# Antibody Fv substitutions at a helical surface of a transposase

The binder, an antibody Fv, covered a largely helical surface of a transposase, where leucine, valine and aromatic side chains lay among charged and polar ones. Structures and outcomes alike came from computational prediction, not from an assay.

Target sequence: MITNPIAFEKDKLIRSVYSKQKDIAALLLKHRNRQEVAHLVYKWQTHKNFFMQNAAVTKIPLDELKDRHKQVTQLLEQVELYTIK

Starting Fv: VH: QVQLVQSGAEVKKPGASVKVSCKASGYTITYFNINWMRQAPGQGLEWMGWINTRSGKATYADKFQGRVTFTLDTSISTAYMELSRLRSDDTAVYYCARDFGGFDVFDYWGQGTLVTVSS VL: DVVMTQSPLSLPVTLGQPASISCRSSQSLYPRYLGNALHWYLQKPGQSPQLLIYLASNRLSGVPDRFSGSGSGTDFTLKISRVEAEDVGVYYCMQLLQSPLTFGQGTKLEIK

Computed backbone of the complex, before any changes:
Amino acid sequence: MITNPIAFEKDKLIRSVYSKQKDIAALLLKHRNRQEVAHLVYKWQTHKNFFMQNAAVTKIPLDELKDRHKQVTQLLEQVELYTIK
Amino acid sequence: QVQLVQSGAEVKKPGASVKVSCKASGYTITYFNINWMRQAPGQGLEWMGWINTRSGKATYADKFQGRVTFTLDTSISTAYMELSRLRSDDTAVYYCARDFGGFDVFDYWGQGTLVTVSS
Amino acid sequence: DVVMTQSPLSLPVTLGQPASISCRSSQSLYPRYLGNALHWYLQKPGQSPQLLIYLASNRLSGVPDRFSGSGSGTDFTLKISRVEAEDVGVYYCMQLLQSPLTFGQGTKLEIK
Repeated sequence: MITNPIAFEKDKLIRSVYSKQKDIAALLLKHRNRQEVAHLVYKWQTHKNFFMQNAAVTKIPLDELKDRHKQVTQLLEQVELYTIK
Repeated sequence: QVQLVQSGAEVKKPGASVKVSCKASGYTITYFNINWMRQAPGQGLEWMGWINTRSGKATYADKFQGRVTFTLDTSISTAYMELSRLRSDDTAVYYCARDFGGFDVFDYWGQGTLVTVSS
Repeated sequence: DVVMTQSPLSLPVTLGQPASISCRSSQSLYPRYLGNALHWYLQKPGQSPQLLIYLASNRLSGVPDRFSGSGSGTDFTLKISRVEAEDVGVYYCMQLLQSPLTFGQGTKLEIK
């Protein structure tokens, strides 16, 4: 169990980021042959190295993690708009 | 109608180099990175590394560092793999594959290029 | 390097019967945050590999629903509920947790 309050908050944010990254991947892969999706895939690729390395993710300051969580949330919303429509 | 079309089979002698091309069509090559794999006859798949198709920067598996070079010519939508100082155990089918971003999802593969290294 | 071990290496199956393929990694592919960092590919005879399942359990669009993936950590399974003739080939798992990316040895599915 994580008992440090800051570590606990970071753990929740990191889990949310990875969950949203999976949702982005699922939607983009489902629509992978649409040309307009390619731009969104490019935006998503900028997060690959940042979120794929566990050691790098756990060292992110809480404030930066909150900002990146916001960015991933906004990207998911954008992807949903392109793919639902 | 995404396609990756690779160059034809090659026969090389030990010590030579080979350069395999991988031409992308049906999408813009700079939006998806290209990974390279190989498969020796009767064997499994082996990852060799990848090239960032926007920056042109390559990453190589340690085993191939110093012998392999990945390059890109975006004007003709083509990626290249060059392997030098060939040995008989480099005999394999070489594949390029498109990385559908984020999670190393190789959704489209080239047809493969057989490289035979024999004396 | 993460070692991926598949079993069985050869899998003869009667048409219409279920098939199950196991993949075990030398270390957990479920690091605390990433989820299950494993994909399944099929290489049909004379063809290049094709993606079936990504992130352990997600079917790529166009892959028949008779294919399913499961497992977590070090133990993963690909199941085919009713094998068809078009399912013959070699199945590979691949880990994406760390470089170098590594594949299992392959499981050759054949109709007996």

Numbering runs sequentially along each chain rather than by an antibody scheme. Binder residues are always marked heavy or light, and unmarked residues belong to the target.

In the starting model, CDR-H3 placed heavy F100 against L28, L29, R32 and V41, and heavy F103 against A25, W44 and M52. Heavy D99 and heavy D104 formed salt bridges with K48. CDR-H1 covered A38, V41 and Y42, while CDR-L1 lay along the helix from D11 to Y18. Each candidate was built on and compared with the best design so far, called the template.

## 1. Heavy R54->L / heavy D107->Y

This variant's predicted binding fell far below that of the template. Heavy R54 in CDR-H2 had rested against Y42, and heavy D107 in CDR-H3 had formed a salt bridge with R32, which a neutral tyrosine cannot make. The candidate could not be placed reliably on the target, so its contacts were unknown, and neither substitution could be blamed alone.

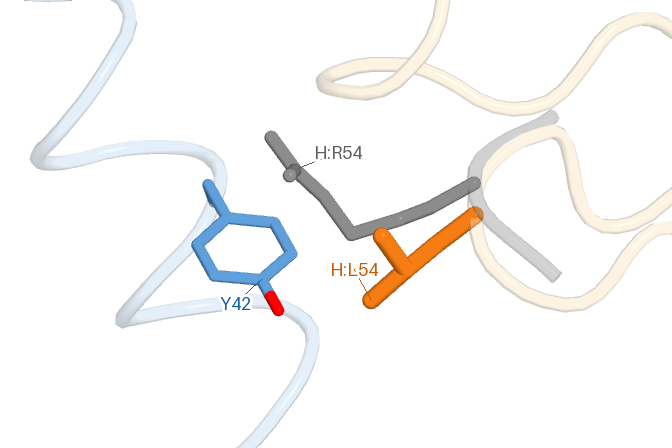
Heavy R54->L beside target Y42, with the old side chain gray, the new one orange and target residues blue. These views use one predicted model apiece and draw its polar contacts as dashes; the discussion ignores those that don't recur across predictions.

## 2. Heavy G26->T / heavy F32->N

Once these CDR-H1 substitutions were introduced, the predicted interaction remained about the same. Heavy T26 only grazed Q35, as the glycine had, and heavy N32 gave up the phenylalanine's packing against A38 and V41. The pose shifted: light R32 lost its salt bridge with D11, while hydrogen bonds formed from heavy R98 to the R32 backbone and from light Y33 to Q21. Gains may have offset losses, and the template was kept.

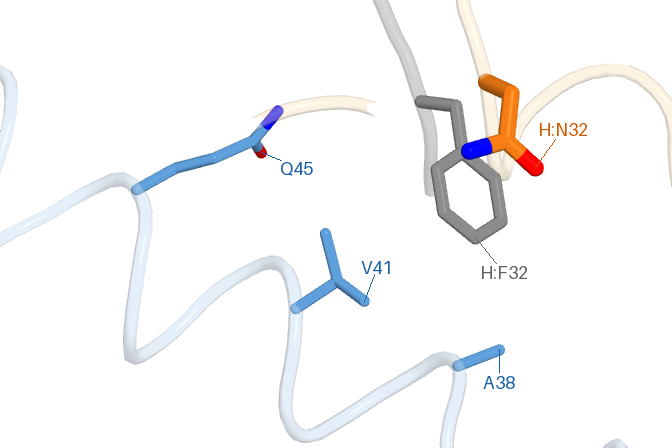
Heavy F32->N with target A38, V41 and Q45.

## 3. Heavy Y31->N / heavy F100->N

This pair weakened predicted affinity. Heavy Y31 in CDR-H1 had covered A38 and Y42, and heavy F100 had occupied the patch formed by L28, L29, R32 and V41. A small, polar asparagine is probably a poor replacement for a ring on such surfaces, but the model gave no dependable pose to show which loss mattered.

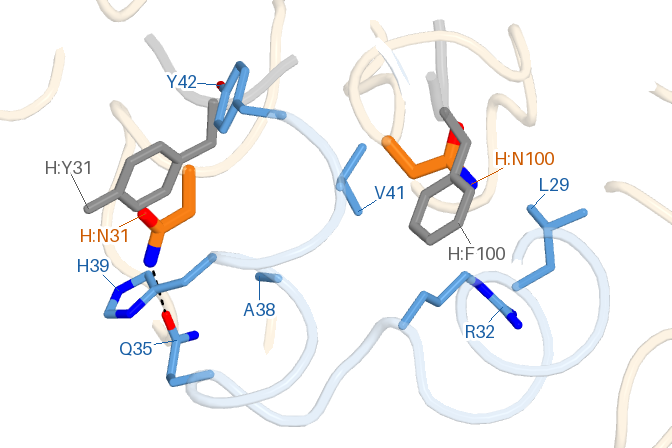
Heavy Y31->N / heavy F100->N with target L29, R32, A38, V41 and Y42.

## 4. Heavy V105->I / light P31->Q

The variant outperformed the template in predicted binding, and both substitutions were carried forward. Heavy I105 in CDR-H3 stayed against L29 with a larger aliphatic side chain, a reasonable match for leucine. Light Q31 in CDR-L1 made no lasting contact, where the proline had brushed N54.

Elsewhere, heavy V2 reached N33, heavy Y31 reached H39, and heavy R98 bonded to the R32 backbone, although the salt bridge from heavy D107 was among the contacts lost. The effects of the two substitutions were not separated.

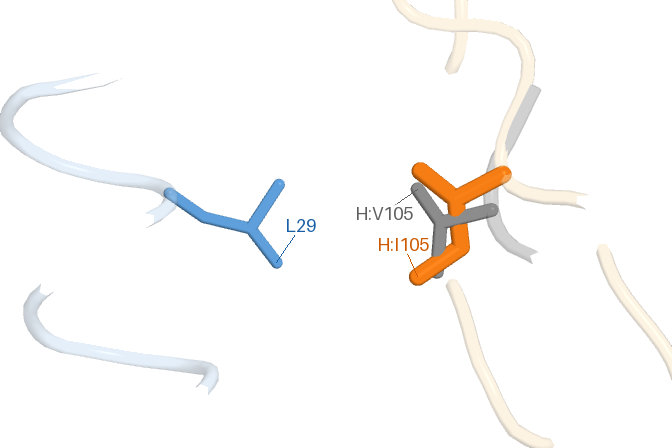
Heavy V105->I beside target L29.

## 5. Heavy R98->Q / heavy G101->H

With these CDR-H3 substitutions in place, the modelled interaction weakened. Heavy Q98 lost the arginine's hydrogen bond to the R32 backbone and only skimmed R34. Heavy H101 pressed against Q45 and K48, which the glycine had scarcely touched, but neighbouring heavy G102 lost its backbone hydrogen bond to K48. The added packing apparently did not make up for the lost bonds.

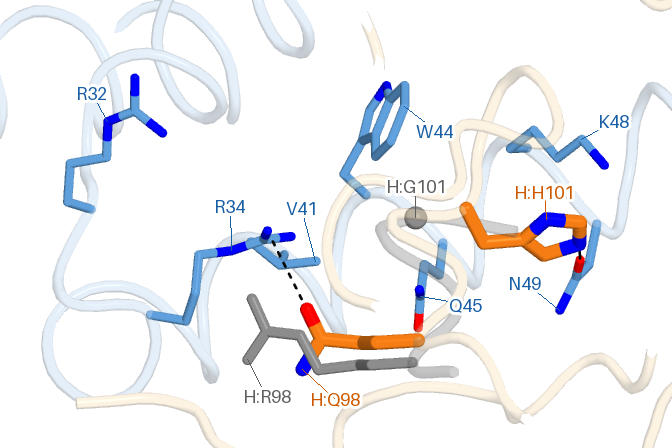
Heavy R98->Q / heavy G101->H with target R32, R34, Q45 and K48.

## 6. Heavy Y31->W

This substitution lowered predicted affinity. The tyrosine had spanned A38, H39 and Y42, whereas the tryptophan kept only A38. The bond from heavy R98 to the R32 backbone also disappeared. The bulkier ring seemed to fit this helix face less well, despite being aromatic too.

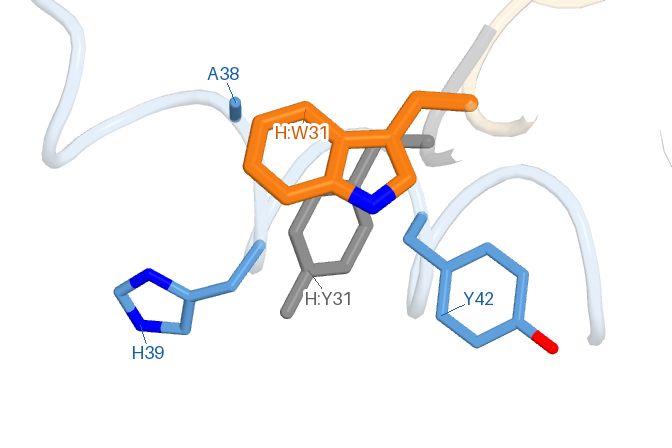
Heavy Y31->W with target A38, H39 and Y42.

## 7. Heavy G102->Y

This variant's computed binding surpassed the template's, and it became the new template. The CDR-H3 glycine had offered only a backbone hydrogen bond to K48. The tyrosine lay against Q21, W44, Q45, H47, K48 and M52 and hydrogen-bonded to Q21, while the heavy G101 backbone gained a bond to Q45. The ring probably helped by covering surface that glycine, with no side chain, had left open.

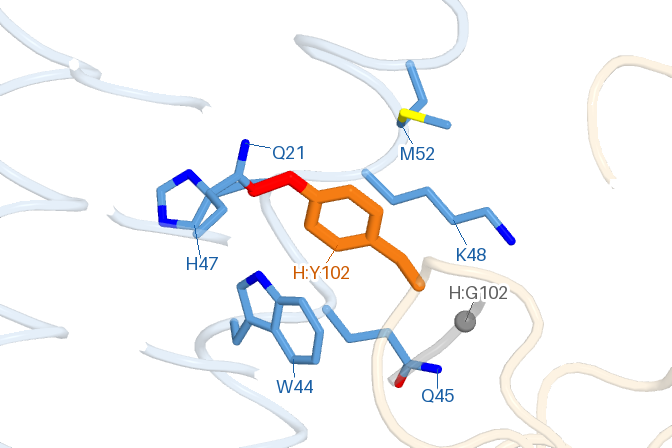
Heavy G102->Y among target Q21, W44, Q45, H47, K48 and M52.

## 8. Heavy F100->P / heavy Y102->F

Once this pair was introduced, the predicted interaction weakened. Heavy P100 made a backbone hydrogen bond to Q45 but abandoned the packing against L28, L29, R32, V41 and W44. Heavy F102 left most of the tyrosine's partners and settled against A25, L28 and W44. The loop appeared to rearrange, with the remaining ring moving toward the vacated patch, though neither substitution was tested alone here.

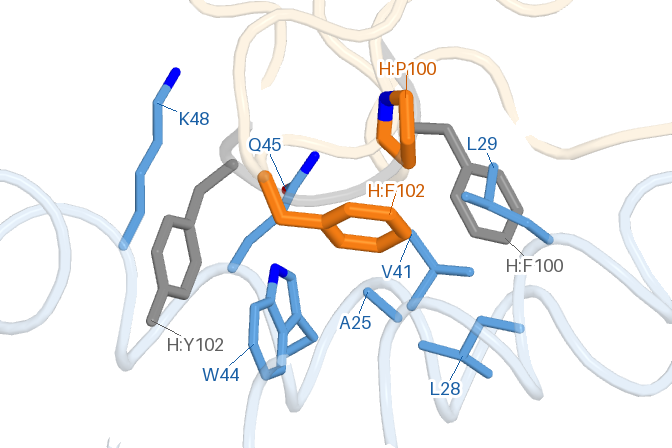
Heavy F100->P / heavy Y102->F with target A25, L28, L29, V41, W44 and Q45.

## 9. Heavy F100->V

The substitution reduced predicted affinity. Valine retained L29 but did not reach L28, R32, V41 or W44, and the hydrogen bonds from heavy G101 to Q45 and from heavy Y102 to Q21 were lost. This single change suggested that the patch needed the size of a ring as well as hydrophobicity, in keeping with the asparagine and proline candidates.

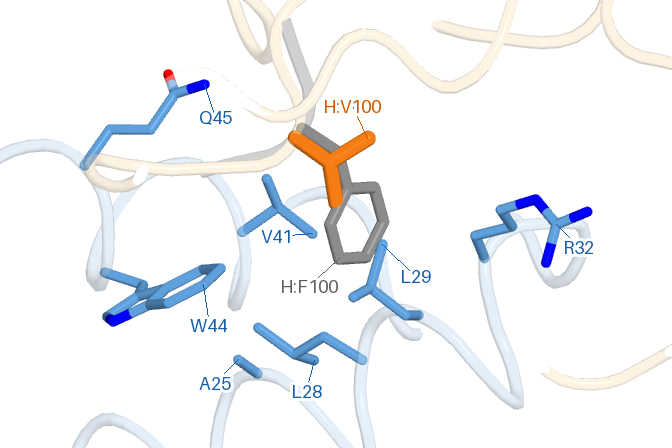
Heavy F100->V with target L28, L29, R32, V41 and W44.

## 10. Heavy R54->K

The variant's predicted binding paralleled that of the template, which was retained. Lysine lay against Y42 as arginine had, although light S61 lost a backbone hydrogen bond to R32. Either long, positively charged side chain seemed adequate beside this aromatic ring.

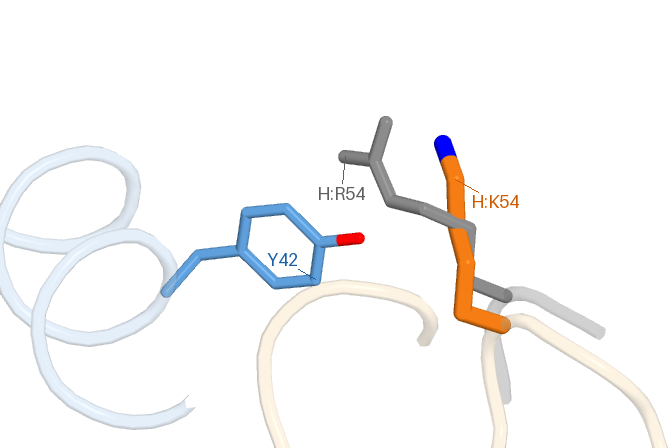
Heavy R54->K beside target Y42.

## 11. Light Q31->N

After this substitution, the modelled interaction strengthened, and the candidate became the template. Neither amide side chain held a steady contact with the target, so local contacts did not explain the gain. Elsewhere, heavy N33 in CDR-H1 engaged Q45 through packing and hydrogen bonds, while heavy Y102 lost its bond to Q21 and its contact with M52. The benefit was presumably indirect.

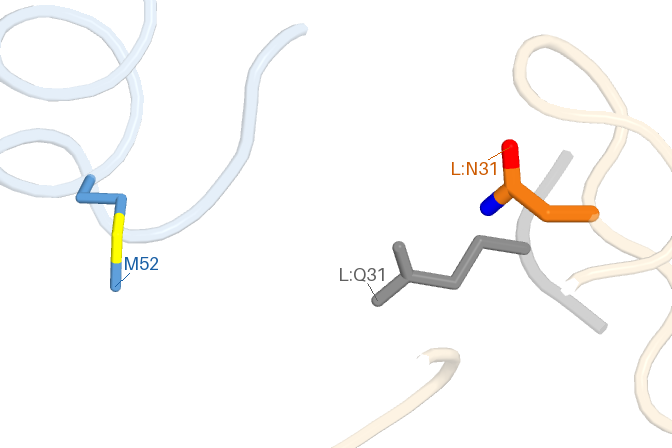
Light Q31->N with target M52.

## 12. Heavy Y102->F / light L34->M

This pair improved predicted affinity and was carried forward. Heavy F102 kept the template's ring contacts with Y18, Q21, W44, H47, K48 and F51 while giving up a hydrogen bond to Y18, so the hydroxyl appeared dispensable. Light M34 in CDR-L1 preserved the leucine's packing against Y18 and its backbone bond to K22.

Heavy F100 additionally reached V37, and heavy R54 bonded to the Y42 backbone. The gain could not be assigned to either substitution alone.

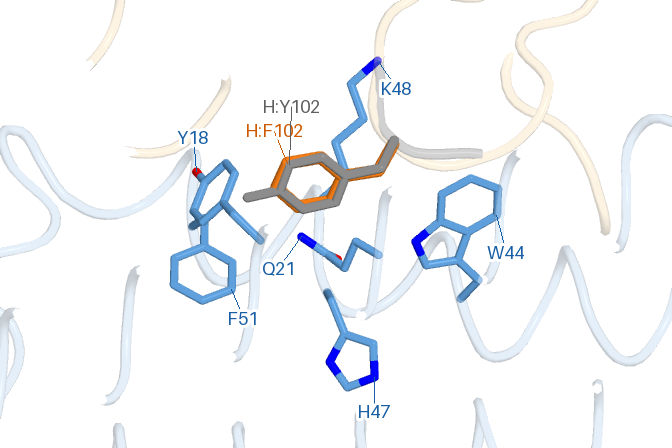
Heavy Y102->F among target Y18, Q21, W44, H47, K48 and F51.

## 13. Heavy F103->D

This variant underperformed the template by a wide margin in predicted binding. The CDR-H3 phenylalanine had lain against Y18, Q21, K22 and W44, whereas the aspartate merely grazed M52. Heavy F102 picked up K22 and A25, and heavy N33 lost its hold on Q45. A short, charged side chain probably could not replace a ring between the target's aromatic residues, and the disturbance spread to CDR-H1.

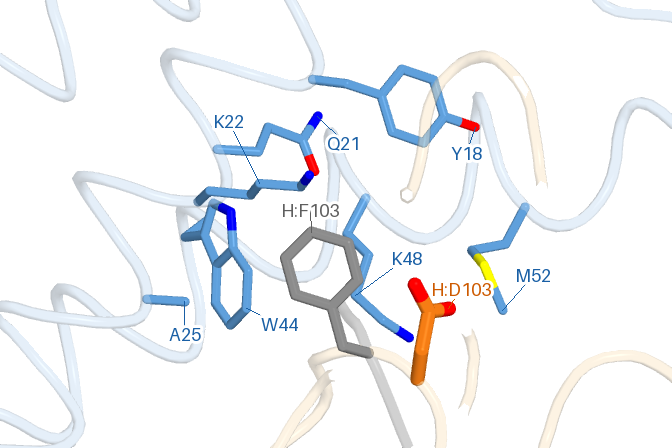
Heavy F103->D with target Y18, Q21, K22, W44 and M52.

## 14. Heavy N33->G / heavy F103->S

Once both were introduced, the predicted interaction weakened sharply. Heavy G33 kept only a faint contact with Q45 in place of the asparagine's hydrogen bonds. Heavy S103, like the aspartate before it, left Y18, Q21, K22 and W44 and just brushed M52. The resemblance pointed to loss of the ring as a shared cause, although the glycine may also have contributed.

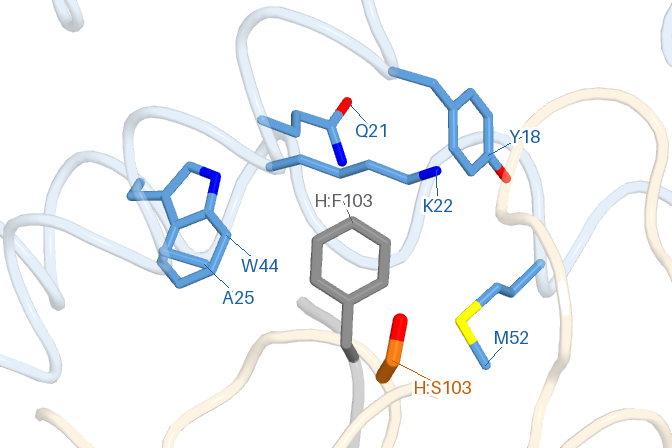
Heavy F103->S with target Y18, Q21, K22, W44 and M52.

## 15. Heavy F102->L / light L60->E

This pair greatly weakened predicted affinity. Heavy L102 moved from the phenylalanine's site to L28, L29, V41 and W44, the patch that heavy F100 occupied in the template. In CDR-L2, light E60 exchanged the leucine's packing against L29 and R32 for a salt bridge with R32. Heavy D107 also paired with R32, but heavy N33 lost Q45. The new charge pairs apparently did not compensate, and either substitution could have driven the loss.

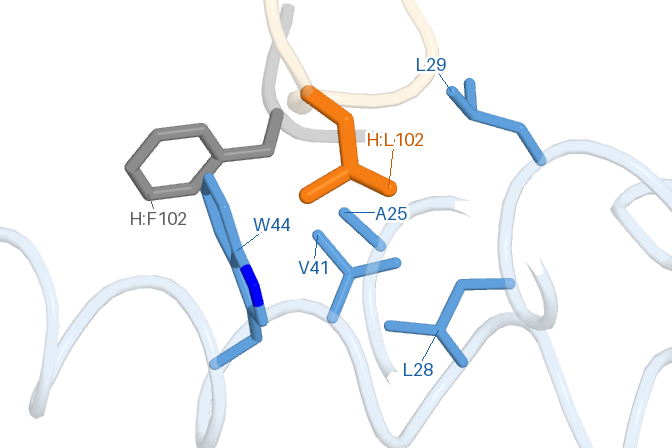
Heavy F102->L with target A25, L28, L29, V41 and W44, the old binder laid onto the new pose.

## Final design and the target's preferences

Candidate 12 was the best overall, with a confidently modelled interface and predicted binding far better than that of the starting Fv. Its net substitutions were heavy G102->F / heavy V105->I / light P31->N / light L34->M.

Final Fv: VH: QVQLVQSGAEVKKPGASVKVSCKASGYTITYFNINWMRQAPGQGLEWMGWINTRSGKATYADKFQGRVTFTLDTSISTAYMELSRLRSDDTAVYYCARDFGFFDIFDYWGQGTLVTVSS VL: DVVMTQSPLSLPVTLGQPASISCRSSQSLYNRYMGNALHWYLQKPGQSPQLLIYLASNRLSGVPDRFSGSGSGTDFTLKISRVEAEDVGVYYCMQLLQSPLTFGQGTKLEIK

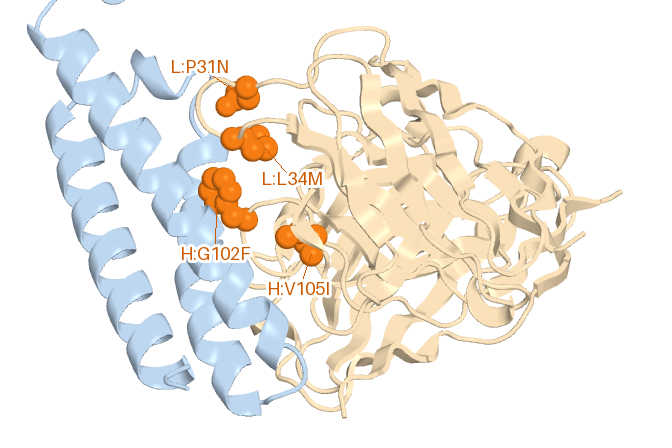
The whole final complex, with the target pale blue, the binder pale orange and side chains that differ from the start as orange spheres.

The predictions favored an aromatic CDR-H3 gathered around W44. Heavy F100 covered the hydrophobic patch of L28, L29, V37 and V41, heavy F103 lay against Y18, Q21 and K22, and phenylalanine or tyrosine at heavy 102 reached H47, K48 and F51. Aliphatic heavy I105 and light L60 flanked L29.

Polar contacts surrounded this core. Heavy N33 and the CDR-H3 backbone bonded to Q45, heavy D99 and heavy D104 paired with K48, and heavy R98 bonded to the R32 backbone. Toward the edges, the predictions preferred tyrosine to tryptophan at heavy 31, accepted arginine or lysine at heavy 54, and favored asparagine over glutamine at light 31 without a steady direct contact.

The changes to avoid, by these predictions, were chiefly small or polar side chains at heavy 100 and heavy 103. Candidates that gave up aromatic packing in CDR-H3 fared worse even when they gained a hydrogen bond or a salt bridge.